# Mutating a minibinder against a clostridial sensor domain protein

The target is a ligand-binding sensor domain-containing protein from an unclassified Clostridium.

Target sequence: MYYRFRYLCGSGLIRYIASTNETKIYNEGPDYLISNSIRCLYEDRSGVLWVGTNKGVSIFNKNTKEIISYPYEEITPNLFFNEGLKILNDDKYVWIASEQGFYRYSRENHVIVNYRENFIEKGITNYKVFDIFQDESDENILWLAGGKEGGLIKFHKTEGVIKNYLSTSEENSLSYDSINCIQGDEKGNLWIGTEVGLNKFNIEKETFTLK

Starting binder sequence: SSEEERRELAEELIRRLRKLAEKYGVPEELVERLAELIREALEEGNEEAVERFASEAVREVREAAKNNKEIRRALQQFLNYTVNKMMEYVARQR

In silico complex, binder last:
Amino acid sequence: MYYRFRYLCGSGLIRYIASTNETKIYNEGPDYLISNSIRCLYEDRSGVLWVGTNKGVSIFNKNTKEIISYPYEEITPNLFFNEGLKILNDDKYVWIASEQGFYRYSRENHVIVNYRENFIEKGITNYKVFDIFQDESDENILWLAGGKEGGLIKFHKTEGVIKNYLSTSEENSLSYDSINCIQGDEKGNLWIGTEVGLNKFNIEKETFTLK
Amino acid sequence: SSEEERRELAEELIRRLRKLAEKYGVPEELVERLAELIREALEEGNEEAVERFASEAVREVREAAKNNKEIRRALQQFLNYTVNKMMEYVARQR
Repeated sequence: MYYRFRYLCGSGLIRYIASTNETKIYNEGPDYLISNSIRCLYEDRSGVLWVGTNKGVSIFNKNTKEIISYPYEEITPNLFFNEGLKILNDDKYVWIASEQGFYRYSRENHVIVNYRENFIEKGITNYKVFDIFQDESDENILWLAGGKEGGLIKFHKTEGVIKNYLSTSEENSLSYDSINCIQGDEKGNLWIGTEVGLNKFNIEKETFTLK
Repeated sequence: SSEEERRELAEELIRRLRKLAEKYGVPEELVERLAELIREALEEGNEEAVERFASEAVREVREAAKNNKEIRRALQQFLNYTVNKMMEYVARQR
């Protein structure tokens, strides 16, 4: 059976079943969405639908039909799954980079962790993260593409932010603080896209070369 | 101090739990069990302990409140808040 999810302003979540041409509507309530005012949908490959609303996030498991909702005051205001969203899955967690911050969802206990306080304690007050890249050698390391004043962020899955790399007066520093994307080359380097050019980052030396 | 900060956090989380329990009629045995788990996690004070707390707490809530979706939803939201506060505390200790 094939079905699609849609939403209309204020109408909740709509499931269309193509084989029967039927619709099922999921509205706000104790067993349903946190709000009918849906801002975005994201469907991950594990069968989980992330529903961003004006009052929080609802997570719908398409296999079990369970809905778990998180009000904004409990996770963060304004977690929106818009066109800038990046998701990385591992066995235990879903890692979420967004213009609203960096988050971890646990598949086992359904808790969403917000890493904003961790960023702030490491001196990163701009909470935007535009990309996530899994380190090719260390399964515990994620590389995050930070916004202005964030730069390239080295993140440890259990320790949080370890270090960030910013544009400085040094020639071997990052050329522009706001990073759009990160890709490894399987040779110990990260290729880092910015609005002003491509940087190559040597992981072992921790140095950048503008390309 | 670190011990004082830990105690204050535990007291605040448990106070929040008890207010929620009064509002929704959460069984006292579940409240006391969750309070115990909160104290244990903060005493150990690392990310692994917080994750074990989250997993154990979810299981306790699902079993004790299996017939009350409103309580389960409220406590899941409380667990989300609590884990985030614990993770913030753990991060500050490094």

All structures and binding changes described here are computed predictions, not experimental observations.

## E47A/R94L

In the starting design, our current lead, binder E47 forms a salt bridge with target R104 and rests on target T158, while binder R94 pairs with target E159. Does E47A/R94L bind more tightly?

No, predicted binding is essentially unchanged, so the lead stays. Both new side chains only graze the target, which suggests that these two salt bridges are dispensable.

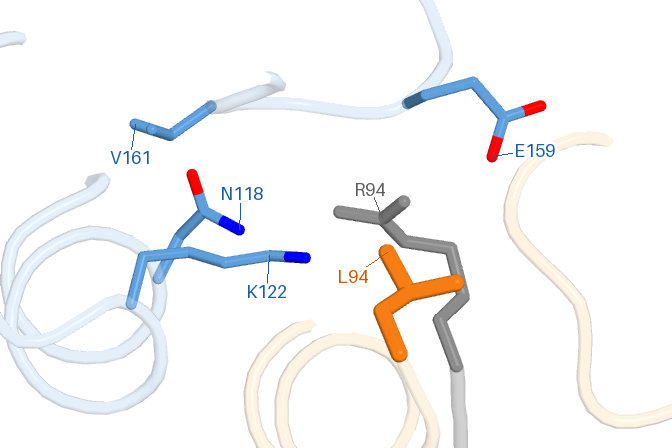
R94L near target K122 and E159, with the old side chain gray, the new one orange and target residues blue. In every panel, a dashed line is a polar contact in that particular model; the text goes by what most predictions agree on, which may be fewer bonds.

## Q77M/V83L

On binder helix 4, Q77 hydrogen-bonds to the backbone of target S69 and touches target P71 and E74, while V83 meets target V111. Is it true that Q77M/V83L strengthens binding?

It is false: predicted binding is much weaker, and the candidate cannot be placed reliably. Methionine may forfeit the hydrogen bond, or leucine may be too bulky.

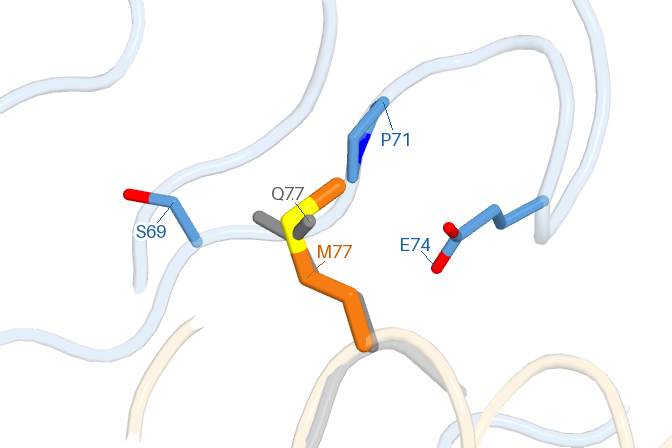
Q77M laid onto the lead's pose, beside target S69, P71 and E74.

## E51L/K69S

Binder E51, on helix 3, forms a salt bridge with target R104, touches Y93 and hydrogen-bonds to S106 and N109. Binder K69, on helix 4, pairs with target D31. Would E51L/K69S bind better or worse?

Far worse, the prediction says. L51 merely leans on target R104, and binder S69 scarcely reaches target D31. A few new contacts along helix 4 apparently cannot make up for the lost polar bonds.

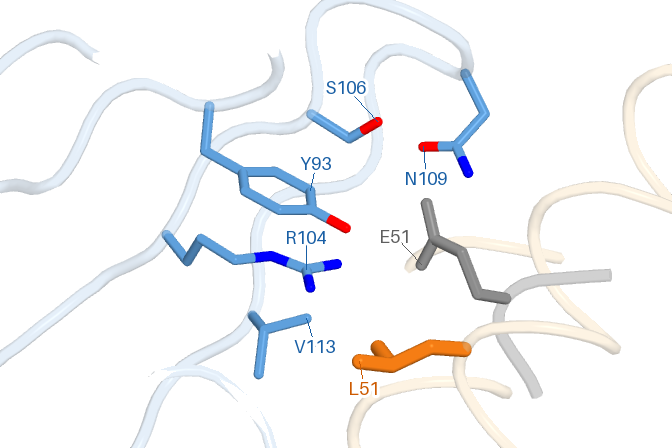
E51L among target Y93, R104, S106 and N109.

## Q76E/R92L

On binder helix 4, Q76 hydrogen-bonds to the backbone of target N109, and R92 lies against target E121. How would you summarise the effect of Q76E/R92L?

Reduced predicted binding. L92 keeps its partner, but E76 has no lasting contact, and binder Q77 loses its backbone bond too. The likely reason is that glutamate, unlike glutamine, cannot donate a hydrogen bond to a backbone carbonyl.

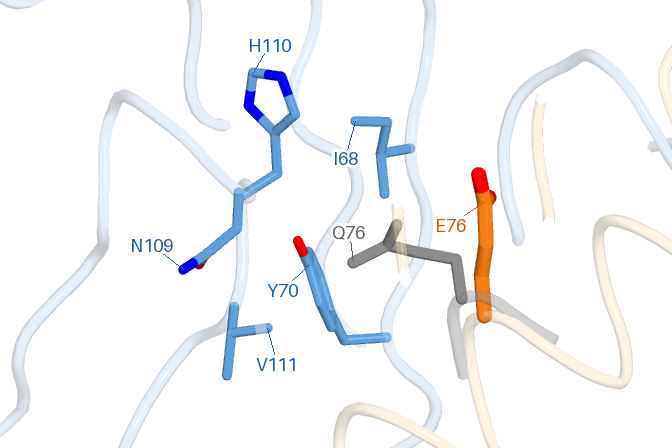
Q76E near target Y70, N109 and H110.

## E51D/A54T

Binder E51 reaches target Y93, R104, S106 and N109, and binder A54, one turn along, sits against target N109. Does E51D/A54T weaken binding?

Yes, it is predicted to. D51 retains only the salt bridge, T54 touches target N109 and V111, and binder S55 loses its hydrogen bond to target E108. Aspartate seems too short for the full network, though the larger threonine may also contribute.

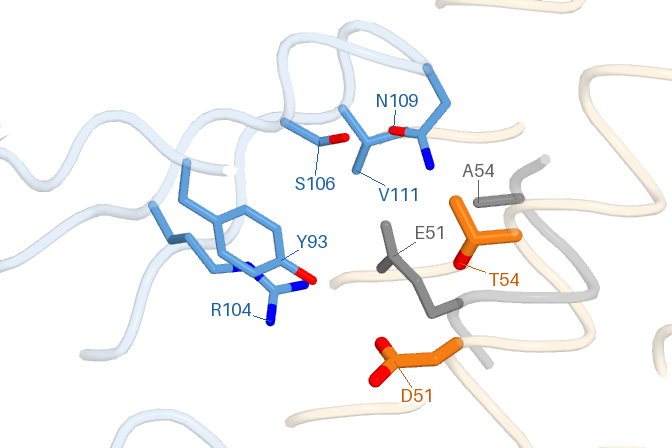
E51D/A54T with target R104, N109 and V111.

## E51A/R59H

While binder E51 holds that network around target R104, R59 on the same helix has no regular partner. Does E51A/R59H bind more tightly than the current lead?

No, modelled binding is weaker. Neither new residue keeps contact with the target. Since only E51 had contacts to lose, its removal is the likelier cause.

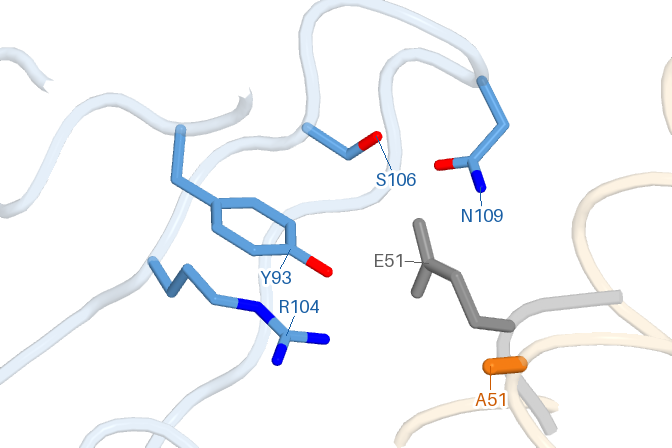
E51A beside target Y93, R104, S106 and N109.

## R62Q/N80L

Binder R62, on helix 3, hydrogen-bonds to target H110. Binder N80, midway along helix 4, touches target Y70 and V111 and bonds to the target backbone at E74 and I112. True or false: R62Q/N80L strengthens binding?

False; predicted binding falls sharply. The binder adopts another pose, with L80 against a patch including target I182, W191 and L198, and Q62 brushing target V196 and G197. Leucine cannot make asparagine's hydrogen bonds, which may have helped fix the original placement.

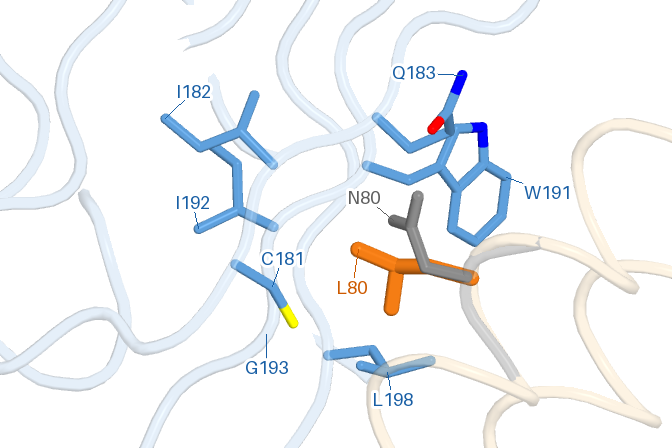
N80L near target I182, W191 and L198, with the old binder laid onto the candidate's pose.

## R73Q/N84I

On binder helix 4, R73 bonds to the backbone of target P30 and pairs with target D31, while N84 bonds to the target backbone at I112 and N114. Would R73Q/N84I fare better or worse?

Much worse in the prediction, with no trustworthy bound arrangement. Isoleucine has no amide to offer the target backbone, a plausible cause, although R73Q may share responsibility.

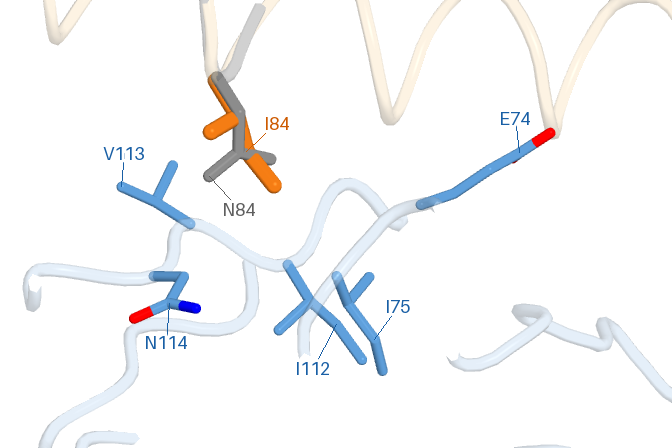
N84I laid onto the lead's pose, near target I112, V113 and N114.

## F78Y/E88P

Also on binder helix 4, F78 makes no consistent contact, and E88 rests on target E117. What does F78Y/E88P do to binding?

Predicted binding is about the same. Y78 stays out of contact and P88 still meets target E117. Binder L79 gains contact with target V111 and binder R92 pairs with target E121, while binder R94 loses a backbone bond. Proline usually strains a helix, but may be tolerated this near its end.

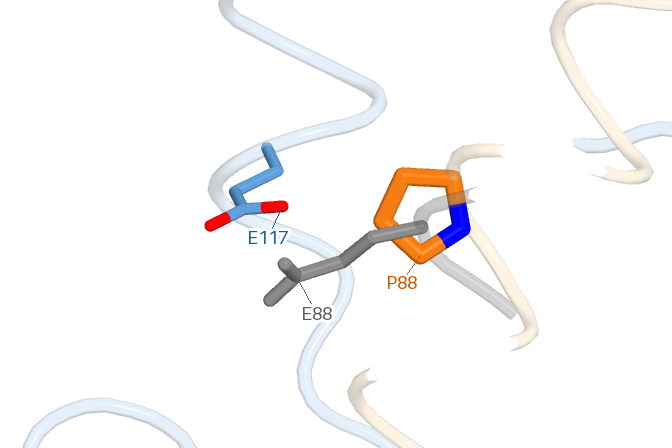
E88P beside target E117.

## E51R/A91V

Binder E51 pairs with the positive target R104, and A91, late in binder helix 4, just grazes target N118 and E121. Does E51R/A91V weaken binding?

Yes, according to the prediction. R51 finds a salt bridge with target E108 but lies near the like-charged target K92. V91 settles against target N118, and binder R94 loses its backbone bond. The charge reversal probably outweighs any added packing.

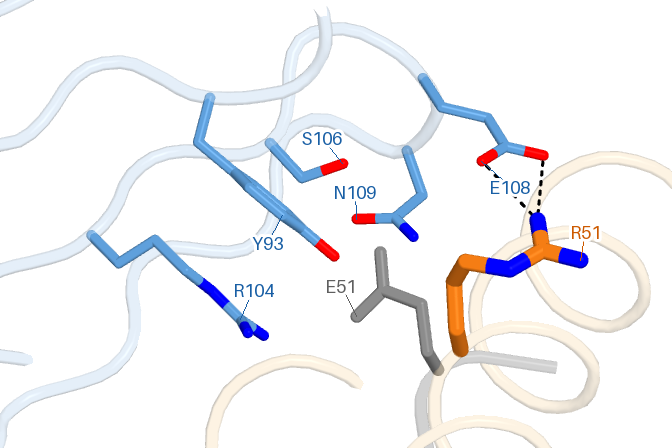
E51R near target Y93, R104 and E108.

## R92Y/R94E

At the binder's C-terminal end, R92 touches target E121 and R94 pairs with target E159. Does R92Y/R94E bind more tightly?

No, computed binding hardly moves. Y92 hydrogen-bonds to target E117 and still touches E121, while binder E94 pairs with target K122. With both charges on offer nearby, the tail seems able to trade partners.

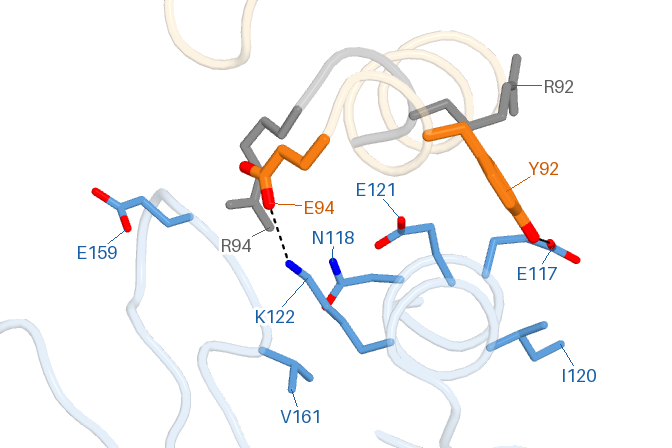
R92Y/R94E with target E117, E121, K122 and E159.

## E51D/N80D

Binder E51 sits in the network around target R104, and binder N80 bonds to the backbone of target E74 and I112. Is it true that E51D/N80D strengthens binding?

No; binding is expected to be far weaker, and no dependable pose emerges. The drop exceeds that of E51D/A54T, hinting that N80D adds harm, perhaps by placing a negative charge where backbone carbonyls need a donor.

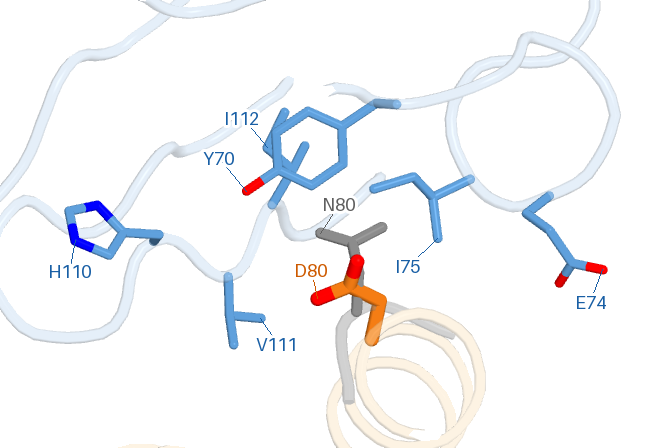
N80D with target Y70, E74, V111 and I112.

## A54K/R94K

The small binder A54 lies against target N109, and binder R94 engages target E159. Would A54K/R94K bind better or worse?

Far worse, as modelled, and its placement is uncertain. Position 94 has already tolerated leucine and glutamate, so crowding by the long lysine at 54 is the more plausible explanation.

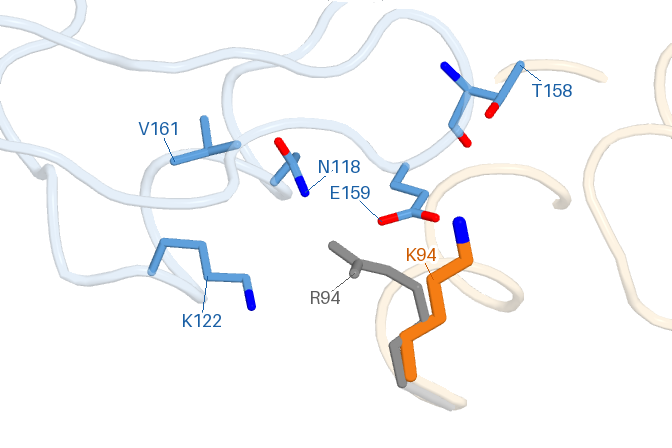
R94K laid onto the lead's pose, near target K122 and E159.

## E47G/V83N

Binder E47 contacts target R104 and T158, and binder V83 meets target V111. What is the consequence of E47G/V83N?

Reduced predicted binding. G47 loses touch with the target, while N83 stays against target V111. Binder M87 leaves target V113, and binder R94 loses its backbone bond. A polar amide may suit a valine neighbour poorly, and glycine may loosen helix 3.

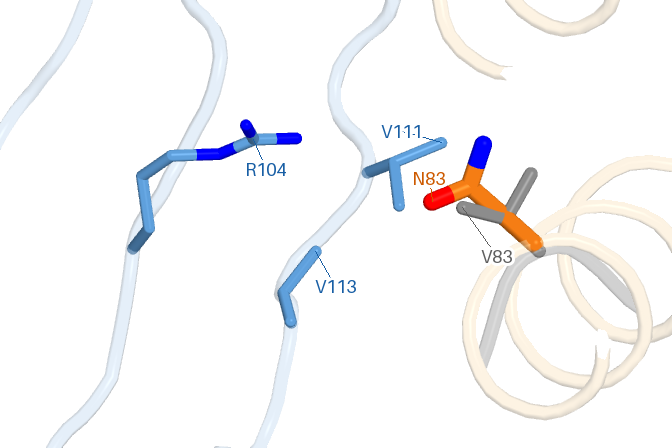
V83N near target R104, V111 and V113.

## Q77Y/E88D

The current lead is still the starting design. Its Q77 bonds to the backbone of target S69 and touches P71 and E74, and its E88 rests on target E117. Does Q77Y/E88D weaken binding?

No, it strengthens predicted binding, and this candidate becomes the current lead. Y77 keeps glutamine's contacts and adds packing against target Y70. D88 stays on target E117, and binder R59 gains a salt bridge with target E108. Tyrosine plausibly helps by supplying both a ring and a hydrogen-bond donor, which methionine lacks, but neither mutation is tested alone.

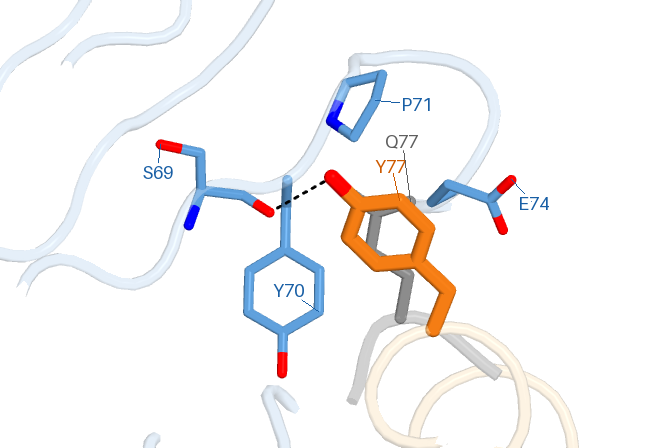
Q77Y with target S69, Y70, P71 and E74.

## E47Y/A91L

In the new lead, binder E47 pairs with target R104 and touches T158, while binder A91 rests on target N118. Does adding E47Y/A91L give tighter binding?

Yes, predicted binding is tighter, and both mutations join the current lead. Y47 hydrogen-bonds to target R104 and still touches T158, and binder L91 spans target Y115, N118 and E159. Binder N84 gains contact with target V113, though binder E51 and A54 give up some contacts. Leucine may fill space that alanine leaves empty, but the gain belongs to the pair.

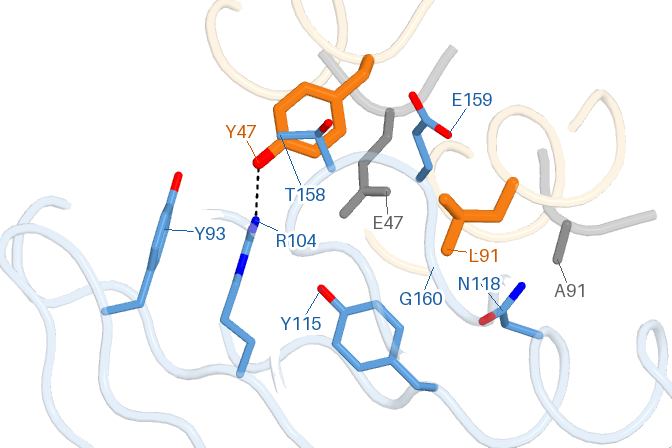
E47Y/A91L with target R104, Y115, N118, T158 and E159.

## E51A/L91V

Binder E51 now hydrogen-bonds to target Y93 and pairs with R104, and binder L91 lies across target Y115, N118 and E159. True or false: E51A/L91V strengthens binding?

False; modelled binding weakens, so the lead stands. A51 makes no stable contact and V91 falls short of target Y115. Both losses may matter, despite a new hydrogen bond from binder Y47 to target Y93.

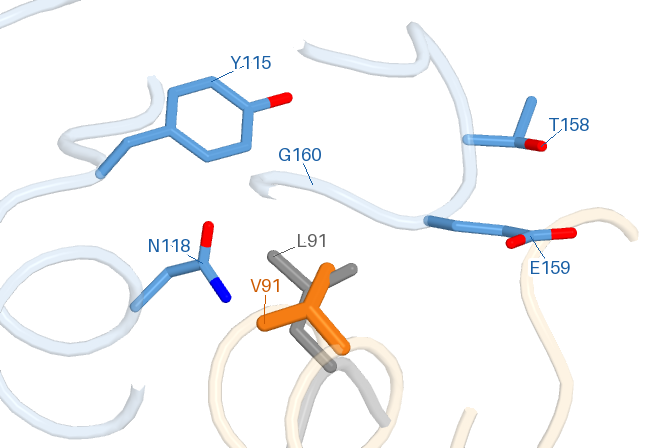
L91V near target Y115, N118 and E159.

## V58T/R73M

V58, on binder helix 3, rests against target N109, and binder R73 bonds to the backbone of target P30. Would V58T/R73M bind better or worse than the current lead?

Neither: predicted binding is about the same, and the mutations are not kept. T58 still meets target N109, while M73 has no lasting contact. Binder R62 loses its bond to target H110. Binder K69 stops packing against target D31 but takes over the bond to P30, which may compensate.

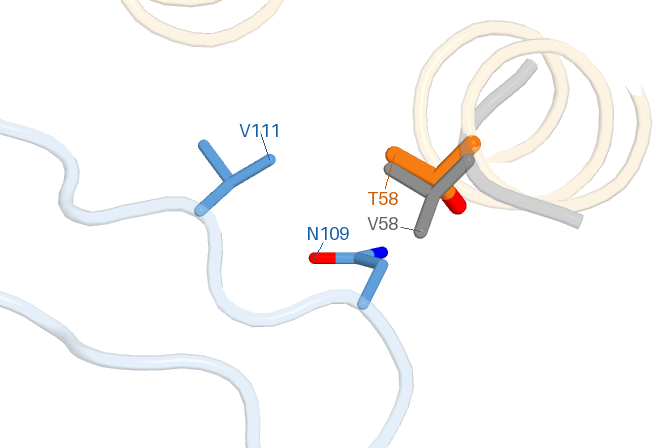
V58T beside target N109 and V111.

## What this target wants from a binder

The best design carries E47Y/Q77Y/E88D/A91L and is predicted to bind far better than the start, with a confidently modelled interface.

Final binder sequence: SSEEERRELAEELIRRLRKLAEKYGVPEELVERLAELIREALEEGNYEAVERFASEAVREVREAAKNNKEIRRALQYFLNYTVNKMMDYVLRQR

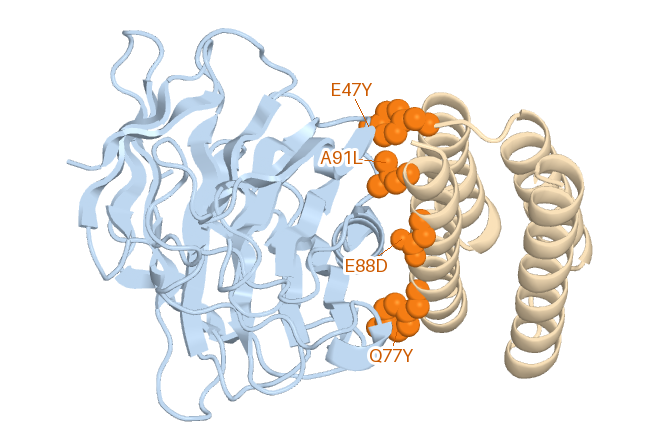
The final complex, with the target pale blue, the binder pale orange and the side chains that differ from the start as orange spheres.

Because mutations come in pairs, lessons about single positions are inferences. On binder helix 4, the predictions favor amides at Q76, N80 and N84, which hydrogen-bond to the target backbone at N109, I112 and N114. Beside them, the hydrophobic binder residues V83 and M87 cover target V111 and V113. Larger side chains are favored on either side of this core: tyrosine at 77 against target Y70 and P71, and leucine at 91 against target Y115.

On binder helix 3, the predictions favor glutamate at 51, with the charge and reach to engage target R104 and Y93. Every candidate that replaces it fares worse. Tyrosine suits position 47, and a small residue suits 54. Binder positions 88, 92 and 94 appear permissive, and 58 and 73 tolerate at least one change.

The predictions argue against replacing the central amides with acidic or hydrophobic residues, shortening or reversing the charged side chain at 51, crowding position 54, or making position 83 larger or polar.